The starting design is a nanobody set against an anti-sigma factor antagonist from Streptomycetaceae, with its three CDRs and part of its framework facing a patch of helices and loops.

Target sequence: MTTLPPPALRITVTRGARELTVDVAGDLDYDTVDHLVETVSEQLARHPEVRGVRLDFAELSWIDSVGLSALLMIHRRTRAVGGVLYLENRPALLERLLRQTGTLGHLTARPGRDEGATGANVT

Starting nanobody: QVQLQESGGGLVQAGGSLRLSCAASAALFRNSLNGWYRQAPGKERAAAAAAFGNSVVFAADSVKGRFTISRDNAKNTVYLQMNSLKPEDTAVYYCAALPASRSLELYWGQGTQVTVSS

Here is the predicted structure of the unmutated complex.
């Protein structure tokens, strides 16, 4: 048994009238990303009135390529139901990852303002 | 040792097609975000498409509907199918991998030239 059995990721959901705010604390990696993707997907399915998904990374400790892939998937699923994704309070680690991979524009694009964002998901 | 190796570039007429291949080491294929980037003359290197696992997770608006990224898990190979090519697609195309590691290091192939003539 390690020193702490609880999961390395804590997710707190706060829902407004048309917005979903999801606090993402801890590590986004292979062991934890499914929890986040499933949480957001379930909220979008249960609440079709949601038009904004705000991921708050103020307490994000770590993210790797698996975590980035999950953010790209969340973006795709949010856009599929007409919503807009917001990546708020990005720590330096996340900002650097998004810039070096060229995904920042894509993940922060808003409808009607996309000027060559770094792409869209197909699957 | 070469960890990512592109092939399939060349000269093609506008409207034509090319398929790029990227042979990756297992370390740069498994649990990695794999992508294709391109650098046109005088431009910054820019992301064109990316995949994780069996899912396409990104395609740039400039290539959407024309370029398709795919992966062959048995061969540790990433493909970029490029259709309806335009002269503006002329660039050096690079395979890239971001493995799940603490370094967050983006690995690059050597590049393959694609030239689209009018």
């Amino acid at each position: 048994m390690t020193t702490l059995p609880p999961p390395a990721l804590r997710i707190t959901v706060t829902r407004g009238a048309r917005e979903l705010t999801v606090d993402v604390a801890g590590d986004l990696d292979y062991d934890t990303v499914d929890h986040l993707v499933e949480t957001v997907s379930e909220q979008l399915a249960r609440h079709p009135e949601v038009r904004g998904v705000r991921l708050d990374f103020a307490e994000l400790s770590w993210i790797d390529s698996v975590g980035l892939s999950a953010l790209l998937m969340i973006h795709r699923r949010t856009r599929a139901v007409g919503g807009v994704l917001y990546l708020e309070n990005r720590p330096a680690l996340l900002e650097r990852l998004l810039r070096q991979t060229g995904t920042l524009g894509h993940l922060t694009a808003r409808p009607g303002r996309d000027e060559g964002a770094t792409g869209a998901n197909v699957t | 040792q070469v960890q990512l190796q592109e092939s399939g570039g060349g000269l093609v007429q506008a409207g034509g097609s090319l398929r790029l291949s990227c042979a990756a080491s297992a370390a740069l294929f498994r649990n990695s975000l794999n992508g294709w980037y391109r650098q046109a003359p005088g431009k910054e290197r820019a992301a064109a498409a990316a995949a994780f696992g069996n899912s396409v997770v990104f395609a740039a608006d400039s290539v959407k509907g024309r370029f398709t990224i795919s992966r062959d898990n048995a061969k540790n190979t990433v493909y970029l199918q490029m259709n309806s090519l335009k002269p503006e697609d002329t660039a050096v195309y690079y395979c890239a991998a971001l493995p799940a590691s603490r370094s967050l290091e983006l690995y690059w192939g050597q590049g393959t030239q694609v030239t689209v003539s009018s």

Numbering runs sequentially along each chain and follows no antibody scheme. The structures and binding outcomes described here are model predictions, and experiments might show something different.

The target's Ser65 hydrogen-bonds to the binder's backbone at Asn31, Leu98 and Ala100. Nearby, the binder's Leu33, Phe52 and Val57 cover a helical surface made of target Val66, Leu68, Ser69 and Leu72, while binder Phe58 reaches target His106. In CDR3, Arg102 and Leu104 lie against target Trp62, and framework Tyr37 hydrogen-bonds to the backbone of target Thr101. Each step alters the working design, meaning the best nanobody so far.

The first step, F52R in CDR2, ranks worse. Phe52 rests on target Val66 and Ser69, whereas arginine keeps only Val66, and binder Leu33 loses touch with target Leu72. A flat ring probably covers this uncharged surface better than a flexible, charged chain.

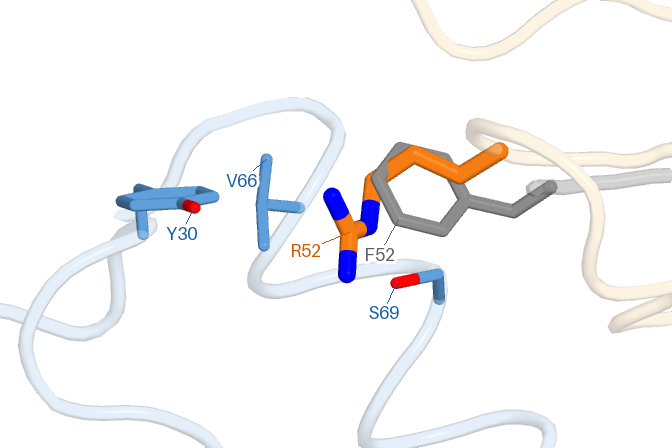
F52R beside target Tyr30, Val66 and Ser69, with the old side chain in gray, the new one in orange and target residues in blue. Here and below, any dashes link polar atoms that lie close in one sampled model; the text goes by what most predictions agree on, which may be fewer bonds.

With N34H+N54D, predicted affinity is about the same, and the pair is not kept. Neither position, in CDR1 and CDR2 respectively, holds a consistent contact with the target before or after, which may be why a new ring and a new charge matter so little.

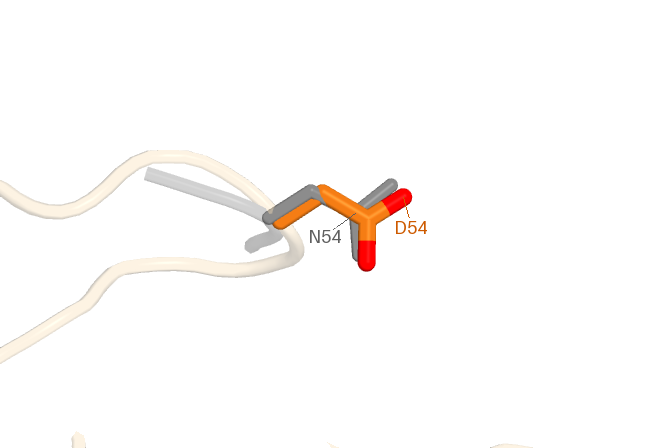
N54D, with no target residue near enough to be drawn.

F58G+L98V scores far below the working design. The variant cannot be placed reliably on the target, so only the old contacts offer clues. Glycine removes the CDR2 ring that meets target His106, and valine shortens the CDR3 side chain at target Ser65 while branching next to a hydrogen-bonded backbone. Either substitution, or both, could be responsible.

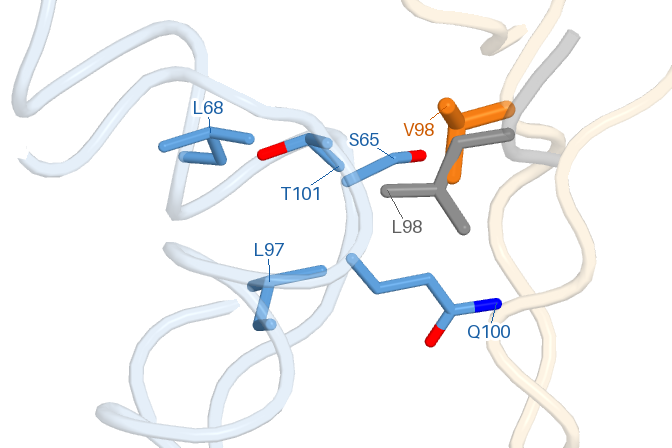
L98V among target Ser65, Leu68, Leu97, Gln100 and Thr101.

R102Q leaves the ranking essentially unchanged, so arginine stays. Glutamine lies against target Trp62 as arginine does, suggesting that this CDR3 contact does not depend on a positive charge.

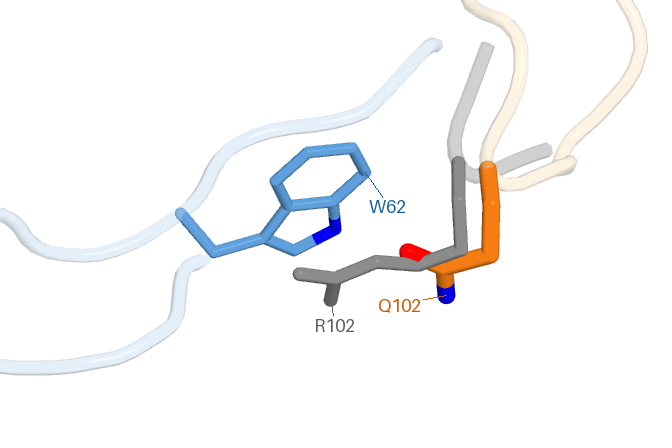
R102Q next to target Trp62.

Next comes F52V+S55Y in CDR2, and predicted affinity decreases. Tyr55 settles against target Met73, which serine only grazed, but the small Val52 gives up target Val66 and retains just Ser69. The nanobody shifts, separating its Leu104 from target Asp64 and Leu93, and its Leu33 from target Leu72. The result fits a preference for a ring at position 52, although Tyr55 may share the blame.

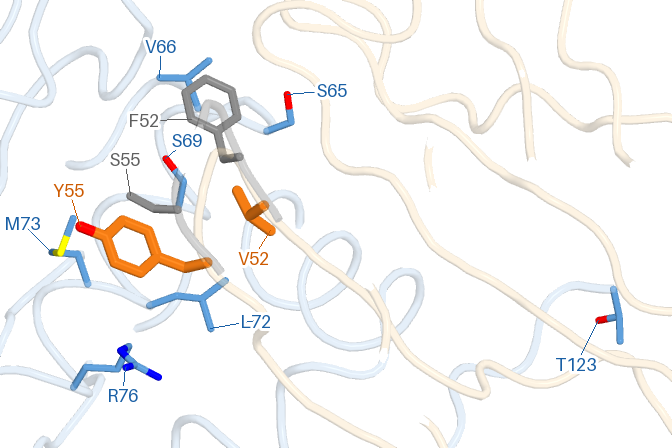
F52V+S55Y with target residues including Val66, Ser69, Leu72 and Met73.

Under A100R+L104G, both in CDR3, the modelled interface deteriorates. Arg100 forms a salt bridge with target Asp64 and leans on target Tyr30, but Ala100's backbone hydrogen bond to target Ser65 is gone. Gly104 surrenders leucine's contacts with target Trp62, Asp64 and Leu93. In the altered pose, binder Leu98 and Leu106 gain target Leu97 and Thr101 respectively, while binder Leu33 leaves target Leu72. The gains, salt bridge included, apparently fail to repay the losses.

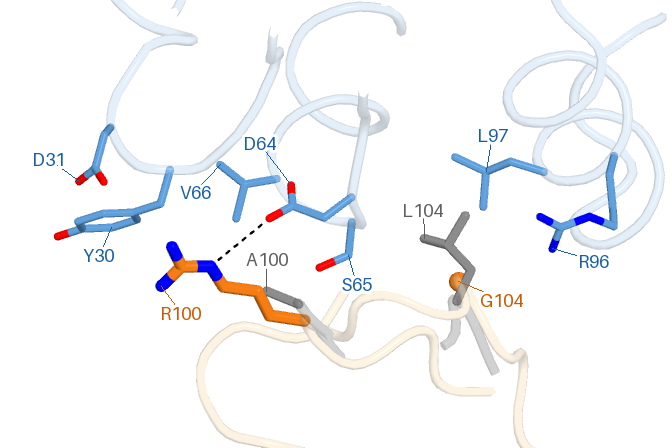
A100R+L104G with target residues including Tyr30, Asp64, Ser65 and Leu97.

N31G+L106F ranks worse than the working design. In CDR1, Gly31 loses the backbone hydrogen bond to target Ser65, while in CDR3, Phe106 meets target Thr101 where leucine only brushed target Gln100. The nanobody moves, its framework picking up contacts with Ala120 and Val122 in the target's tail and its Leu33 again leaving target Leu72. Glycine may loosen CDR1, or the larger ring may displace the binder, but the contacts do not settle the cause.

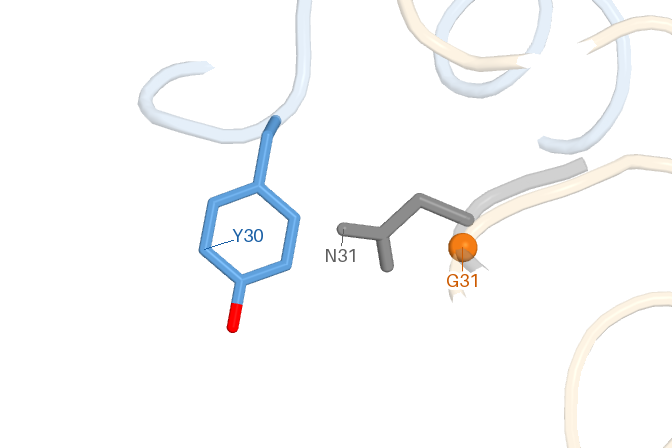
N31G near target Tyr30.

For V57I+A59G in CDR2, predicted affinity is lower. Ile57 keeps target Leu72 and adds Ser69, and position 59 has no lasting contact in either form. As the pose adjusts, target Leu72 exchanges binder Leu33 for Phe58, and binder Leu106 closes on target Gln100. These contacts do not explain the decline, though glycine might make the supporting backbone too flexible.

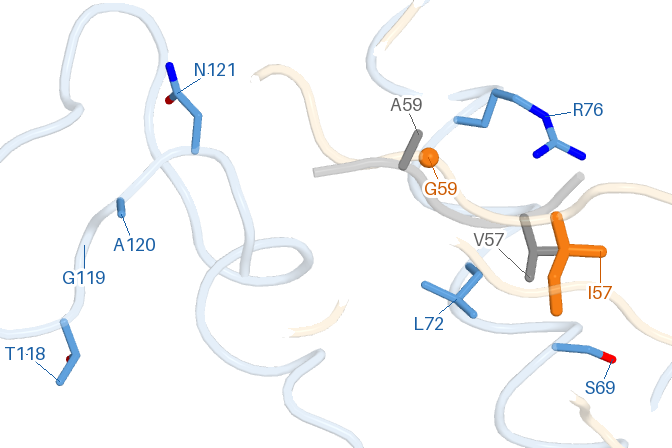
V57I+A59G with target Ser69, Leu72, Arg76 and the stretch from Thr118 to Asn121.

N31L+R102W scores about level with the working design and is set aside. Leu31 trades the backbone hydrogen bond to target Ser65 for contact with target Tyr30, and Trp102, despite its size, only skims target Trp62. Both positions may be tolerant, or the two effects may cancel.

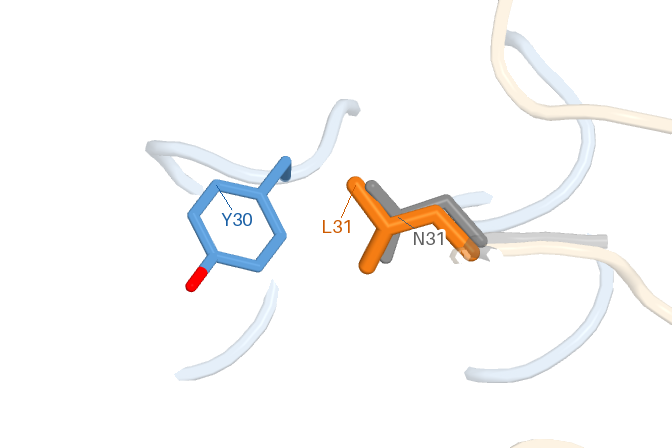
N31L alongside target Tyr30.

The CDR3 pair L98I+R102L scores below the working design, which is still the starting sequence. Ile98 preserves both the hydrogen bond and the packing at target Ser65 and adds target Thr101, while Leu102 stays on target Trp62. The binder repositions, bringing its Tyr37 against target Val122. No lost contact accounts for the result, though isoleucine's branch near the backbone may fit less comfortably than leucine's shape.

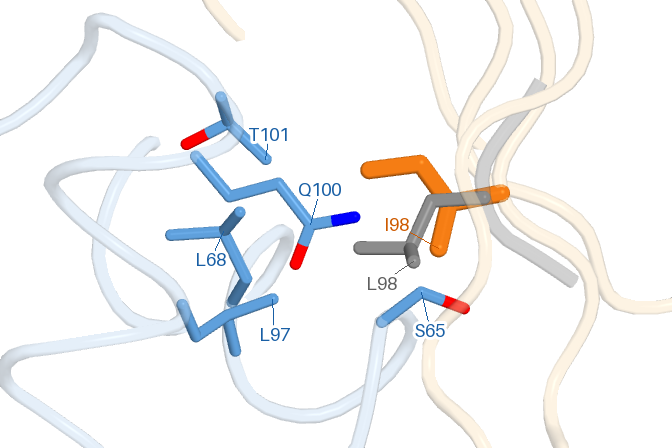
L98I among target Ser65, Leu68, Leu97, Gln100 and Thr101.

S32L+L98F ranks far worse, and no dependable bound arrangement emerges. In the working design, Ser32 of CDR1 grazes target Ser65, while Leu98 both rests on it and hydrogen-bonds to it. Enlarging both side chains may overcrowd this spot. Every replacement of Leu98 so far accompanies a decline, though always with a second substitution.

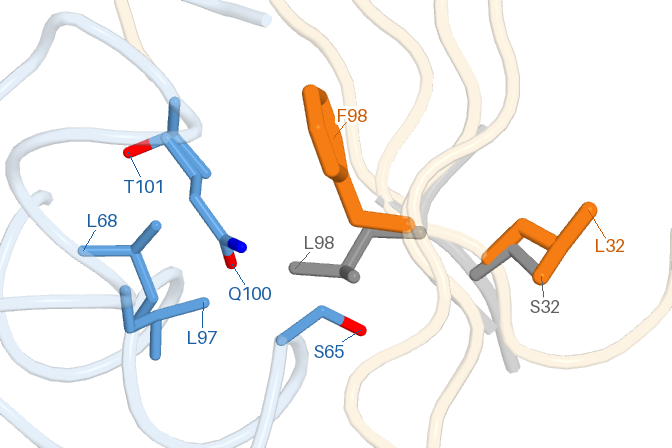
S32L+L98F with target Ser65, Leu68, Leu97, Gln100 and Thr101.

With L104N in CDR3, predicted affinity increases, and this variant becomes the working design. Leucine lay against target Trp62, Asp64 and Leu93. Asparagine keeps Trp62, meets target Leu97 and hydrogen-bonds to the backbone of target Ile63. An amide of roughly leucine's size plausibly suits this loop because it can both fill space and pair with a polar backbone group. The pose shifts and binder Leu33 parts from target Leu72 here too, so that loss alone is unlikely to explain the earlier declines.

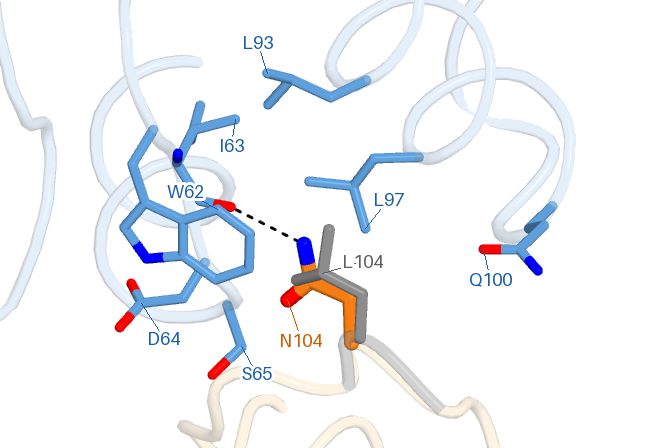
L104N with target residues including Trp62, Ile63, Asp64, Leu93 and Leu97.

Adding L33E+R102I makes predicted affinity far lower and leaves the binder's placement uncertain. Beforehand, Leu33 of CDR1 sits on target Leu68 and Arg102 on target Trp62. Burying a negative charge against a leucine is the likelier problem, since position 102 accepted glutamine earlier, but the two substitutions are not tested apart.

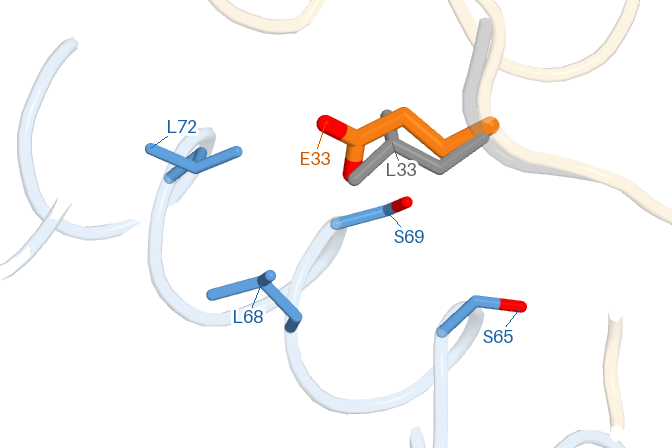
L33E, laid onto the earlier design's pose, with target Ser65, Leu68, Ser69 and Leu72.

With F52Y+L106I, the modelled interface improves, and both substitutions join the working design. Tyr52 holds target Val66 and Ser69 as phenylalanine did, consistent with a ring suiting this helix. Ile106 gives up leucine's contact with target Thr101 and only brushes target Gln100, while binder Val56 loses a backbone hydrogen bond to target Arg76. The contacts do not explain the gain, and neither substitution can be credited alone.

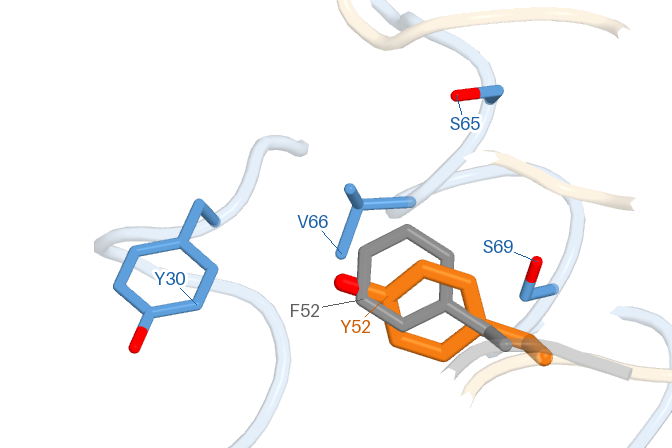
F52Y beside target Tyr30, Ser65, Val66 and Ser69.

N31A+P99Q scores far below the working design and yields no trustworthy pose. By now Asn31 only skims target Tyr30, Ser65 and Val66, and Pro99 in CDR3 just grazes Ser65, so direct contacts explain little. Proline may instead hold its neighbours Leu98 and Ala100 in shape for their backbone hydrogen bonds, though N31A could also contribute.

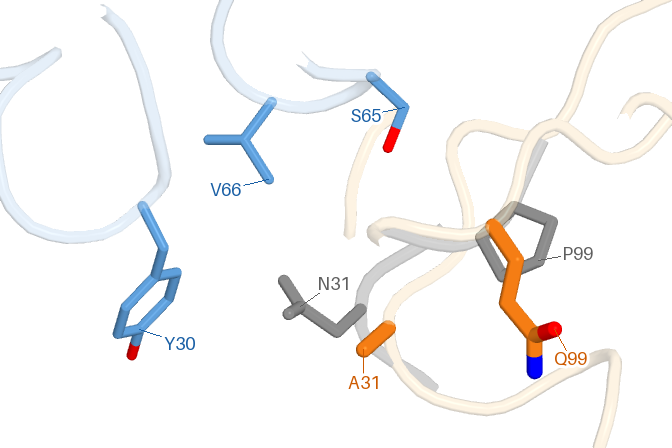
N31A+P99Q near target Tyr30, Ser65 and Val66.

The best design overall carries F52Y+L104N+L106I. It ranks far better than the start, and its interface is predicted with moderate confidence.

Final nanobody: QVQLQESGGGLVQAGGSLRLSCAASAALFRNSLNGWYRQAPGKERAAAAAAYGNSVVFAADSVKGRFTISRDNAKNTVYLQMNSLKPEDTAVYYCAALPASRSNEIYWGQGTQVTVSS

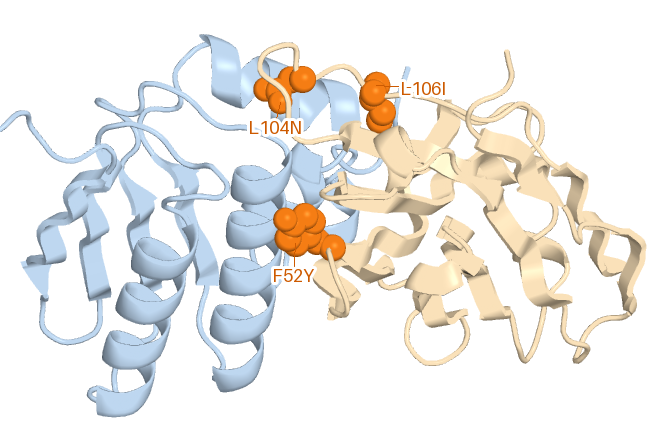
The whole final complex, with the target in pale blue, the binder in pale orange and the side chains that differ from the start as orange spheres.

Against this target, the predictions favor a binder that holds target Ser65 through the backbone at positions 98 and 100, with Leu98, Pro99 and Ala100 left intact. They favor an aromatic ring at 52 over target Val66 and Ser69, and asparagine at 104, the only gain traced to a single substitution, bonding to the backbone of target Ile63. Hydrophobic Leu33, Val57 and Phe58 cover target Leu68, Leu72 and His106, while Tyr37 anchors at target Thr101. Position 102 appears to need no charge to lie on target Trp62, and isoleucine at 106 is supported only in company with Tyr52.

The predictions disfavor arginine at 52. With less certainty, because these substitutions came in pairs, they also argue against a small side chain at 52, a negative charge at 33, extra bulk at 32 and 98, and glycine in or beside the interface.